A tyrosine on a β-strand of the target, a bacterial VOC domain-containing protein, lay at the centre of the binding site, where both helices of a 68-residue minibinder met it. All structures and changes in binding described here were computed, not measured.

Target sequence: MPAHEKINYVEYPTRNLPATKAFFQATFGWRFTDYGPDYAAFADEGLDGGFFSAEMSARSDNGSALIVFYSAQLEDTLAKVEAAGGEIVKPIFSFPGGRRFHFVEPGGNEFAVWSEPDGQ

Starting binder sequence: SFAEEERRLEQAAKFALARLEDWRARKKAESGGAKDEEIEAEFRRRERAIEESFLAYLEAIRRRARQQ

In silico complex, binder last:
């Protein structure tokens, strides 16, 4: 049940919907429902959402919101992202309170993954 | 639950249709009205595909519910 006046759903463009779907399926095990060839929805991944075909992408340098995943195994997640065809655009860096990297998935959208500090 | 699955399918179908409406408006603006009939025909084709997908997923959920 949606909660009144709470964040409920996110939408992203993609320049390559099949490639975006394959990436999130291979990296994070996402399942999609397809609504024609130009829209695919995912659910229960912390937020429900959809990807729609368009000639644009969400990047930090164009002011788009950044979705940040959490991983307890940051280096392992980075390797999975690369293996699935993601491009690492900011390698792992440290900040007070954690570590993070940024990637661009094959459809052109930027995301990040963060973890707690581990001292190693 | 199956009821939550159905609600999420319907929500996603409605949002897919909303993006299709945005696509139609943008295409008409880009062509200055010159391709409106062509754009409307493609809109109806894509609309049917979305609706057919929704109904197929809904039936698959309901089939699973009957097997539980």
């Amino acid at each position: 049940m949606p909660a009144h006046e709470k964040i409920n759903y996110v939408e992203y463009p993609t320049r390559n919907l099949p490639a975006t779907k394959a990436f999130f399926q291979a990296t994070f095990g996402w399942r999609f429902t397809d609504y024609g060839p130009d829209y695919a929805a995912f659910a229960d991944e912390g937020l429900d959402g959809g990807f729609f075909s368009a000639e644009m992408s969400a990047r930090s340098d164009n002011g788009s919101a950044l979705i940040v995943f959490y991983s307890a195994q940051l280096e392992d997640t980075l390797a999975k992202v690369e293996a699935a065809g993601g491009e690492i655009v900011k390698p792992i860096f440290s900040f007070p309170g954690g570590r993070r990297f940024h990637f661009v998935e094959p459809g052109g959208n930027e995301f990040a993954v963060w973890s707690e500090p581990d001292g190693q | 639950s199956f009821a939550e699955e159905e609600r999420r399918l319907e929500q996603a179908a409605k949002f897919a249709l909303a993006r299709l409406e945005d696509w139609r408006a943008r295409k008409k603006a880009e062509s200055g009205g010159a391709k409106d009939e062509e754009i409307e025909a493609e809109f109806r084709r894509r609309e049917r595909a979305i609706e057919e997908s929704f109904l197929a997923y809904l039936e698959a959920i309901r089939r699973r519910a009957r097997q539980q």

That tyrosine, Y35, was surrounded by the binder's L9, A12, A13 and A16 from helix 1 and I50, S53 and F54 from helix 2. Acidic target residues bordered the site: D44 and D48 paired with binder R8, E11 with binder R19, and D38 with binder R46. Each step made substitutions in the parent sequence, meaning the best binder up to that point.

## Step 1: R8I and A12L

Together, R8I and A12L in helix 1 were predicted to weaken binding. Isoleucine could not replace the arginine's salt bridges to target D44 and D48. Leucine reached beyond Y35 to target Y9 and A41, but binder R7 and Q11 lost their contacts. Either lost charge or crowding could have been responsible, and the starting sequence remained the parent.

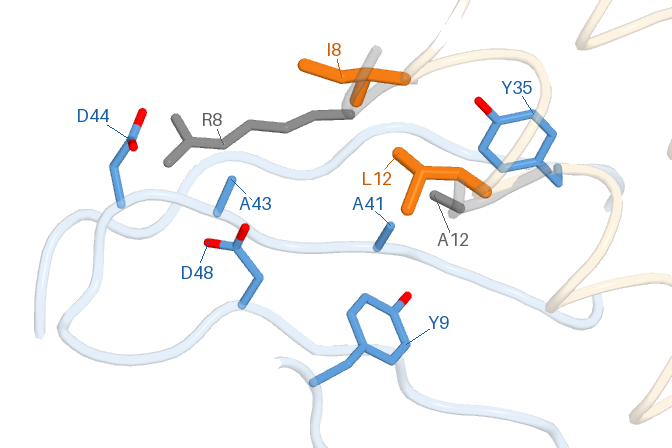
R8I and A12L are shown with old side chains in gray, new ones in orange, and target Y9, Y35, A41, A43, D44 and D48 in blue. Throughout, dashed lines are the polar contacts of just the one model drawn; the text follows the consensus of the predictions, so the two can differ.

## Step 2: R19P and F54N

Combining R19P in helix 1 with F54N in helix 2 produced a large predicted loss. In the parent, R19 lay against target E11, Y39 and F52, and F54 against Y35. The variant could not be placed reliably on the target, so its contacts were unknown. Proline may have distorted the helix as well as removing a salt bridge, and neither substitution was kept.

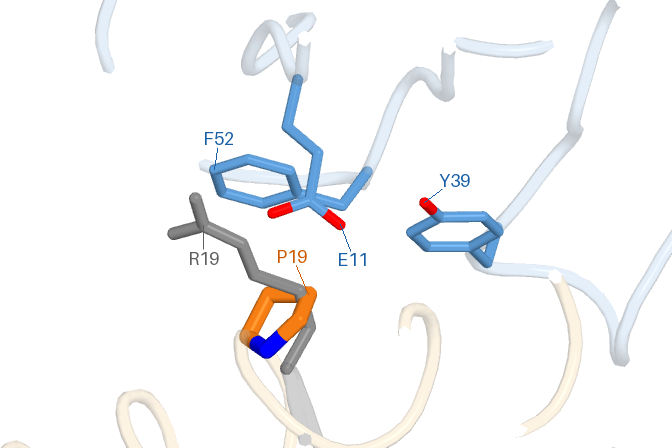
R19P is shown with target E11, Y39 and F52.

## Step 3: R8K and S53D

With R8K and S53D, predicted affinity rose. Lysine preserved the salt bridges to target D44 and D48 and also rested against D48, although binder R7 left target P2. On helix 2, serine had hydrogen-bonded to the backbone of target D34; aspartate bonded to that of G36 and lay against D34 and Y35. Either adjustment might have improved the fit, and both entered the parent sequence.

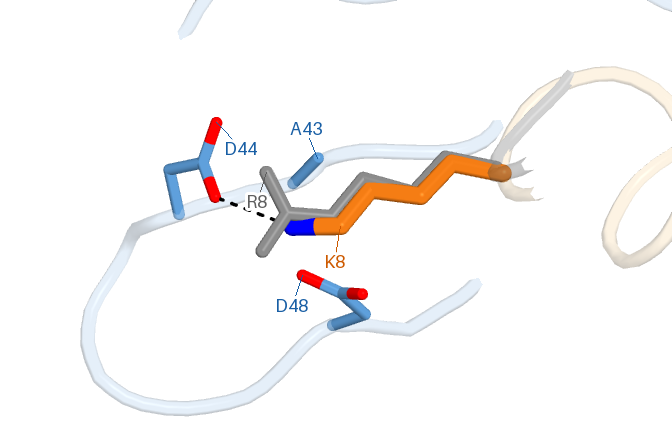
R8K is shown beside target A43, D44 and D48.

## Step 4: R19V and Y57R

The pair R19V and Y57R lowered predicted affinity sharply and was discarded. Valine still touched target Y39 and F52 but offered no charge to E11. On helix 2, R57 stayed against target T33 without the tyrosine's hydrogen bond to the D34 backbone, and binder L9 lost contact with T33. Polar interactions thus disappeared from both helices, a plausible cause of the loss.

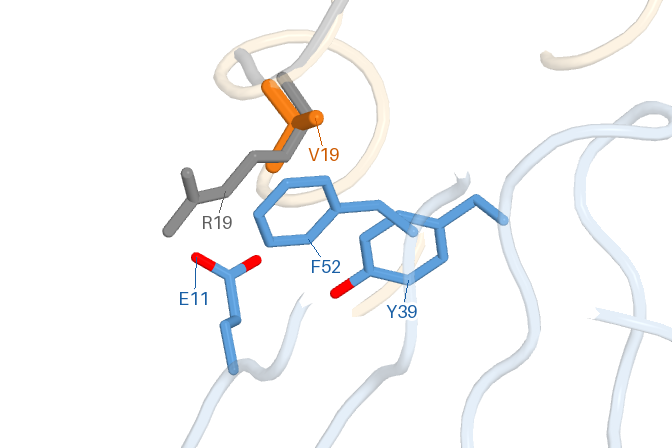
R19V appears with target E11, Y39 and F52.

## Step 5: R19F and R46N

Introducing R19F and R46N gave a predicted loss. Phenylalanine fitted against target D38, Y39 and F52 but gave up the salt bridge to E11. On helix 2, N46 touched target P37 instead of pairing with D38. The new contacts, including one regained between binder R7 and target P2, apparently did not repay the lost charge pairing, so the parent was retained.

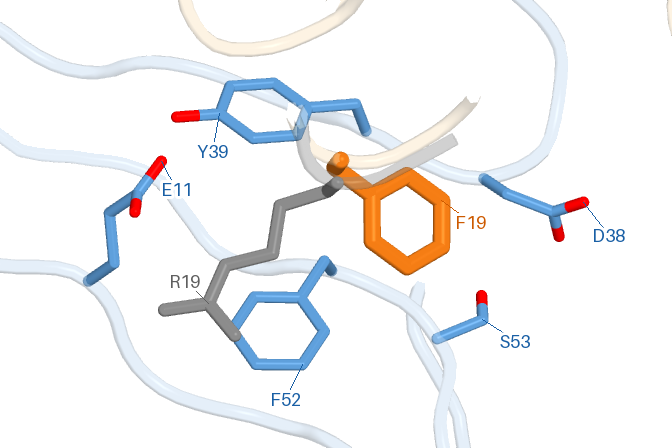
R19F is shown among the target's E11, D38, Y39, F52 and S53.

## Step 6: A16V and D53S

For A16V with D53S, predicted affinity was much lower, and the pair was dropped. Valine touched the same target tyrosines as alanine, Y35 and Y39, while serine moved the hydrogen bond from G36 back to D34. Elsewhere, binder R19 no longer packed against E11, R46 lost its salt bridge to D38, and F54 left Y35. A bulkier, β-branched residue in helix 1 may have shifted the binder, although its effect was not isolated.

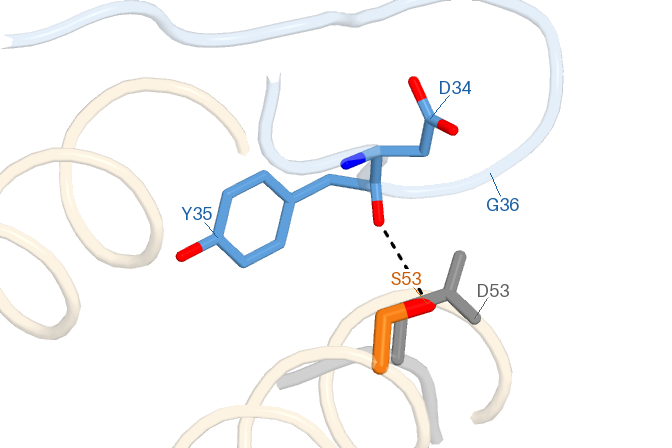
D53S is shown against target D34, Y35 and G36.

## Step 7: L9N

The single substitution L9N in helix 1 was predicted to strengthen binding. Leucine had touched target T33 and made a backbone hydrogen bond with Y35; asparagine hydrogen-bonded to Y35 and left T33. Binder R7 and F15 gained contacts with target P2 and E11, respectively, while A16 and F54 drew away from Y35 and Y57 lost its bond to D34. A small polar side chain seemed to suit this side of the central tyrosine, and N9 joined the parent sequence.

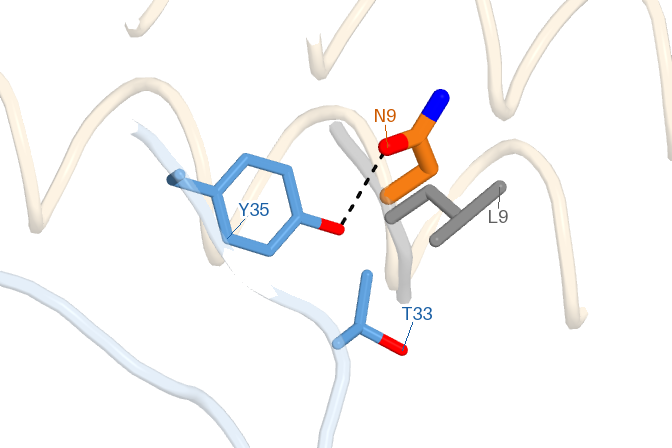
L9N appears beside target T33 and Y35.

## Step 8: A49E and D53S

Making A49E and D53S in helix 2 left predicted affinity about the same. Alanine had only grazed target G36 and P37, whereas glutamate settled against P37. Serine stayed on Y35 and hydrogen-bonded to the backbone at both D34 and G36. Keeping the G36 bond may have allowed it to stand in for aspartate, but neither substitution was adopted.

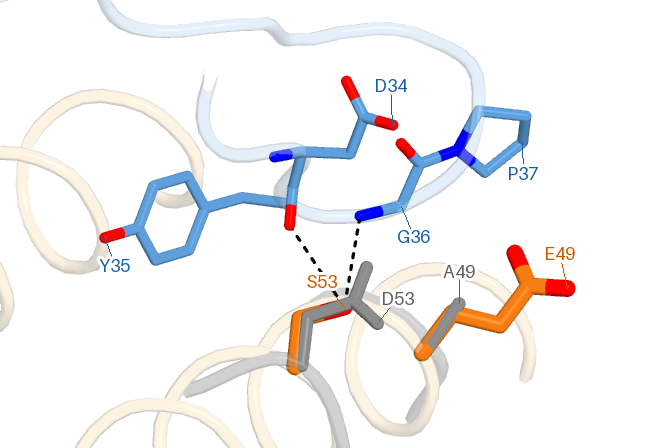
A49E and D53S are shown along target D34, Y35, G36 and P37.

## Step 9: Y57H

Y57H made no appreciable difference to predicted binding. Histidine kept the tyrosine's contact with target T33, reached Y35 and hydrogen-bonded to the D34 backbone. The contacts did not explain why these additions brought no benefit, and the parent kept Y57.

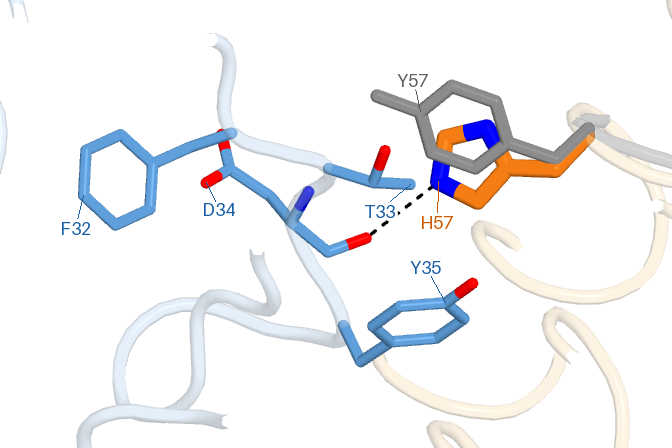
Y57H is shown with target F32, T33, D34 and Y35.

## Step 10: R19M and Y57K

When R19M was paired with Y57K, predicted affinity fell, and the parent stood. Methionine lay against target E11, Y39 and F52 as arginine had, but could not form the salt bridge. Lysine remained on target T33 and added a hydrogen bond to it. Because the packing partners were preserved, the missing charge at position 19 was the likelier cause, although K57 could have contributed.

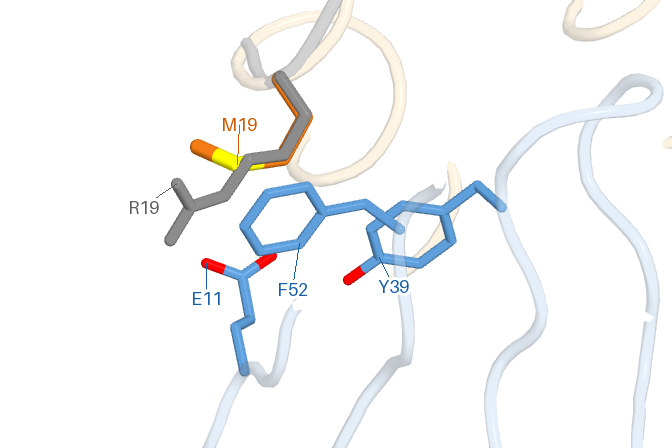
R19M appears among target E11, Y39 and F52.

## Step 11: F15I

After F15I in helix 1, predicted affinity was essentially unchanged. Isoleucine covered target Y9 and E11, as phenylalanine had, and also reached Y39, which binder R19 ceased to touch. Hydrophobic bulk appeared sufficient here without an aromatic ring. F15 stayed in the parent sequence.

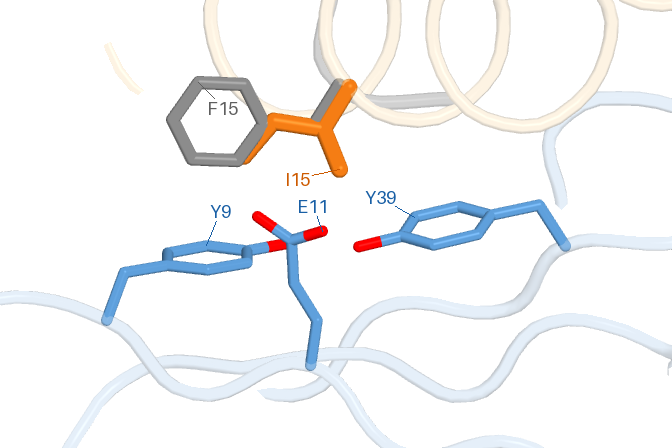
F15I is shown beside target Y9, E11 and Y39.

## Step 12: D53S and Y57H

D53S and Y57H together brought neither a predicted gain nor a loss, and were not carried forward. Serine gave up packing against target D34 but held on to Y35 and the G36 backbone. Histidine, still on T33, added contact with Y35 and a bond to the D34 backbone. Helix 2 seemed able to engage this strand through several comparable polar arrangements.

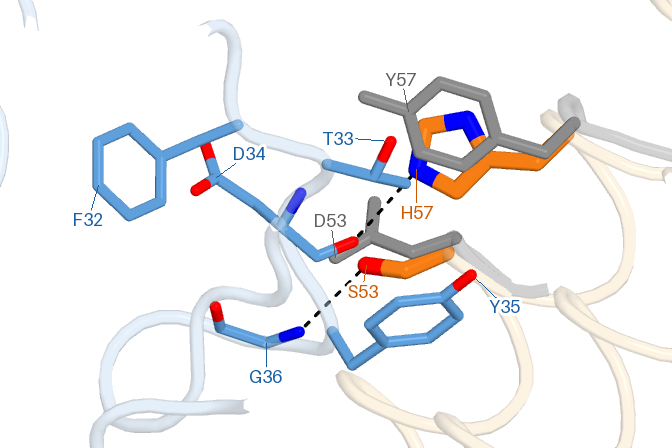
D53S and Y57H are shown along target F32 through G36.

## Step 13: R46A

Predicted binding held roughly steady with R46A. Shortening the arginine removed its salt bridge to target D38 and left no lasting contact at this position. That ion pair evidently contributed little, perhaps because water satisfied the charges about as well. With no advantage to alanine, the parent kept R46.

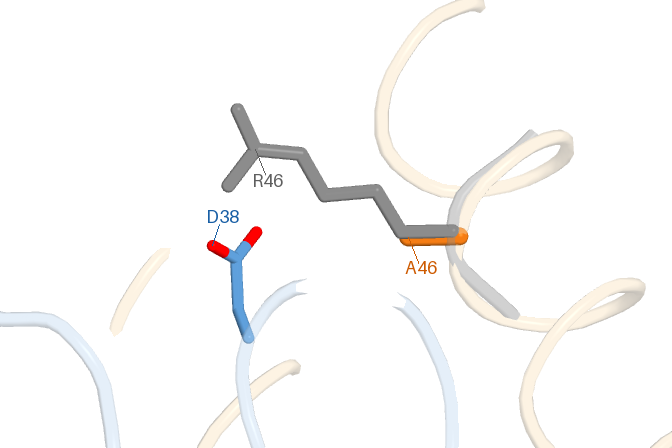
R46A appears opposite target D38.

## Step 14: Y57L

Y57L was predicted to bind about as well as the parent, which it did not replace. Tyrosine had rested on target T33, whereas leucine only brushed T33 and Y35; meanwhile, binder F54 regained contact with Y35. The result suggested that a large ring at position 57 was dispensable.

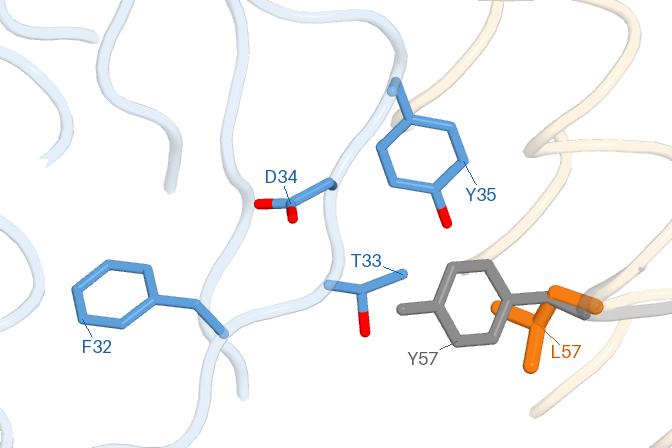
Y57L is shown near target F32, T33, D34 and Y35.

## Step 15: F15Y and R19W

F15Y and R19W were predicted to weaken binding greatly and were set aside. Tyrosine retained the phenylalanine's contacts with target Y9 and E11. Tryptophan lay against D38, Y39 and F52 but lost both packing and charge pairing with E11. As with earlier replacements of R19, the missing salt bridge was a likely cause, possibly compounded by the bulk of the new rings.

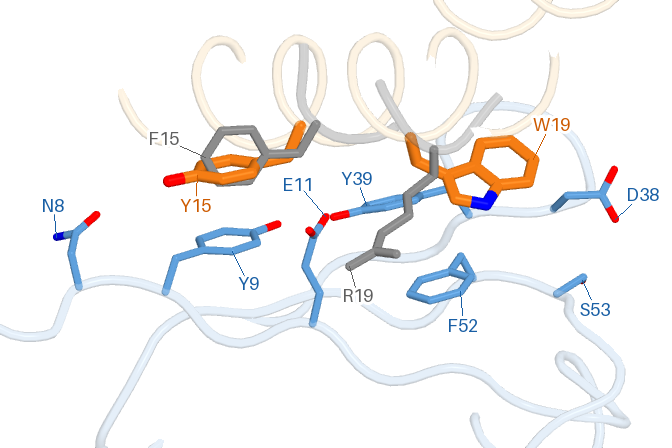
F15Y and R19W are shown with the target's N8, Y9, E11, D38, Y39, F52 and S53.

## Step 16: A13F

The substitution A13F in helix 1 had little effect on predicted affinity. Like alanine, phenylalanine touched target Y35, and binder A16 and F54 returned to that ring too. There was apparently room for a large side chain, but no reward for further packing around Y35. The parent remained as it was.

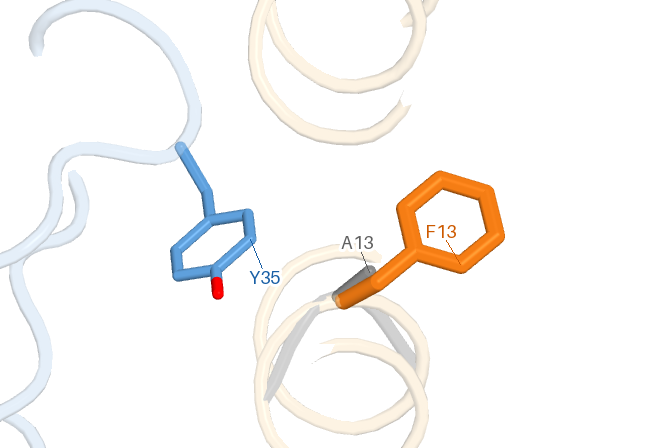
A13F appears next to target Y35.

## Step 17: A18D and Y57N

A18D in helix 1 and Y57N in helix 2 yielded a predicted gain, and both were kept. Neither alanine nor aspartate at position 18 made a persistent target contact, and asparagine touched target T33 just as tyrosine had. The contacts therefore did not account for the improvement, which could not be assigned to either substitution alone.

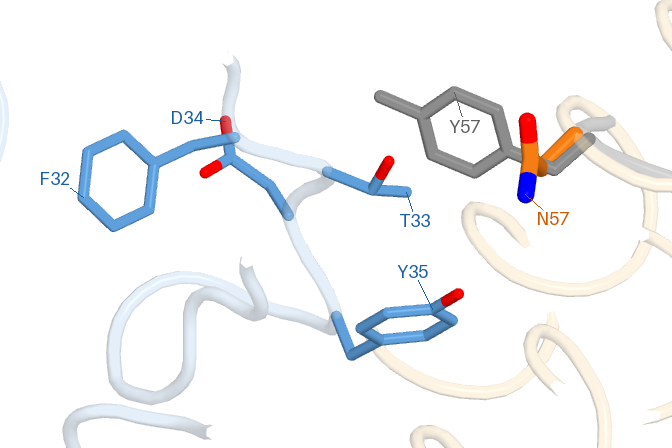
Y57N is shown beside target F32, T33, D34 and Y35.

## The resulting design

The best design came from step 17 and carried R8K, L9N, A18D, S53D and Y57N. Its predicted affinity was far higher than that of the starting binder, and its interface was modelled with confidence.

Final binder sequence: SFAEEERKNEQAAKFALDRLEDWRARKKAESGGAKDEEIEAEFRRRERAIEEDFLANLEAIRRRARQQ

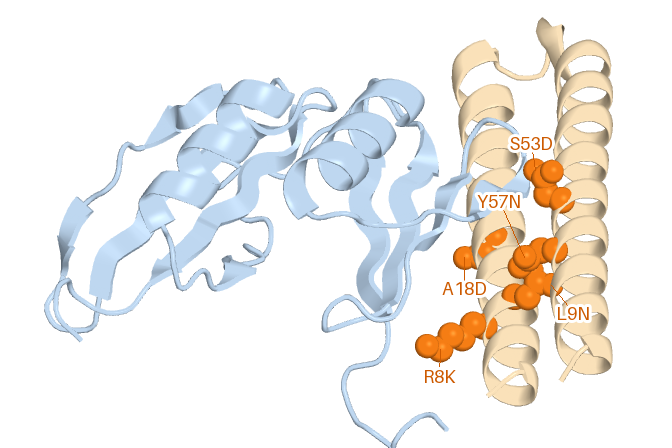
The whole final complex is shown with the target in pale blue, the binder in pale orange and the side chains that differ from the start as orange spheres.

The predictions favored a binder that enclosed target Y35 and placed positive charges against the acidic residues facing helix 1. Arginine suited binder position 19, probably because it could lie along target Y39 and F52 while pairing with E11. Every variant lacking it had lower predicted affinity, although each carried a second substitution. At position 8, lysine or arginine paired with target D44 and D48, whereas the salt bridge from position 46 was expendable.

Around Y35, the favored binder residues were a hydrogen-bonding asparagine at 9, alanines at 12 and 16, and a short polar residue at 53 able to reach the backbone of target G36. Position 15 accepted phenylalanine or isoleucine against target Y9, position 13 tolerated a ring, and position 57 allowed varied side chains, with asparagine in the best design. On the evidence of paired substitutions, the predictions argued against removing the positive charge at 8 or 19, putting proline within helix 1, or enlarging the side chains at 12 and 16.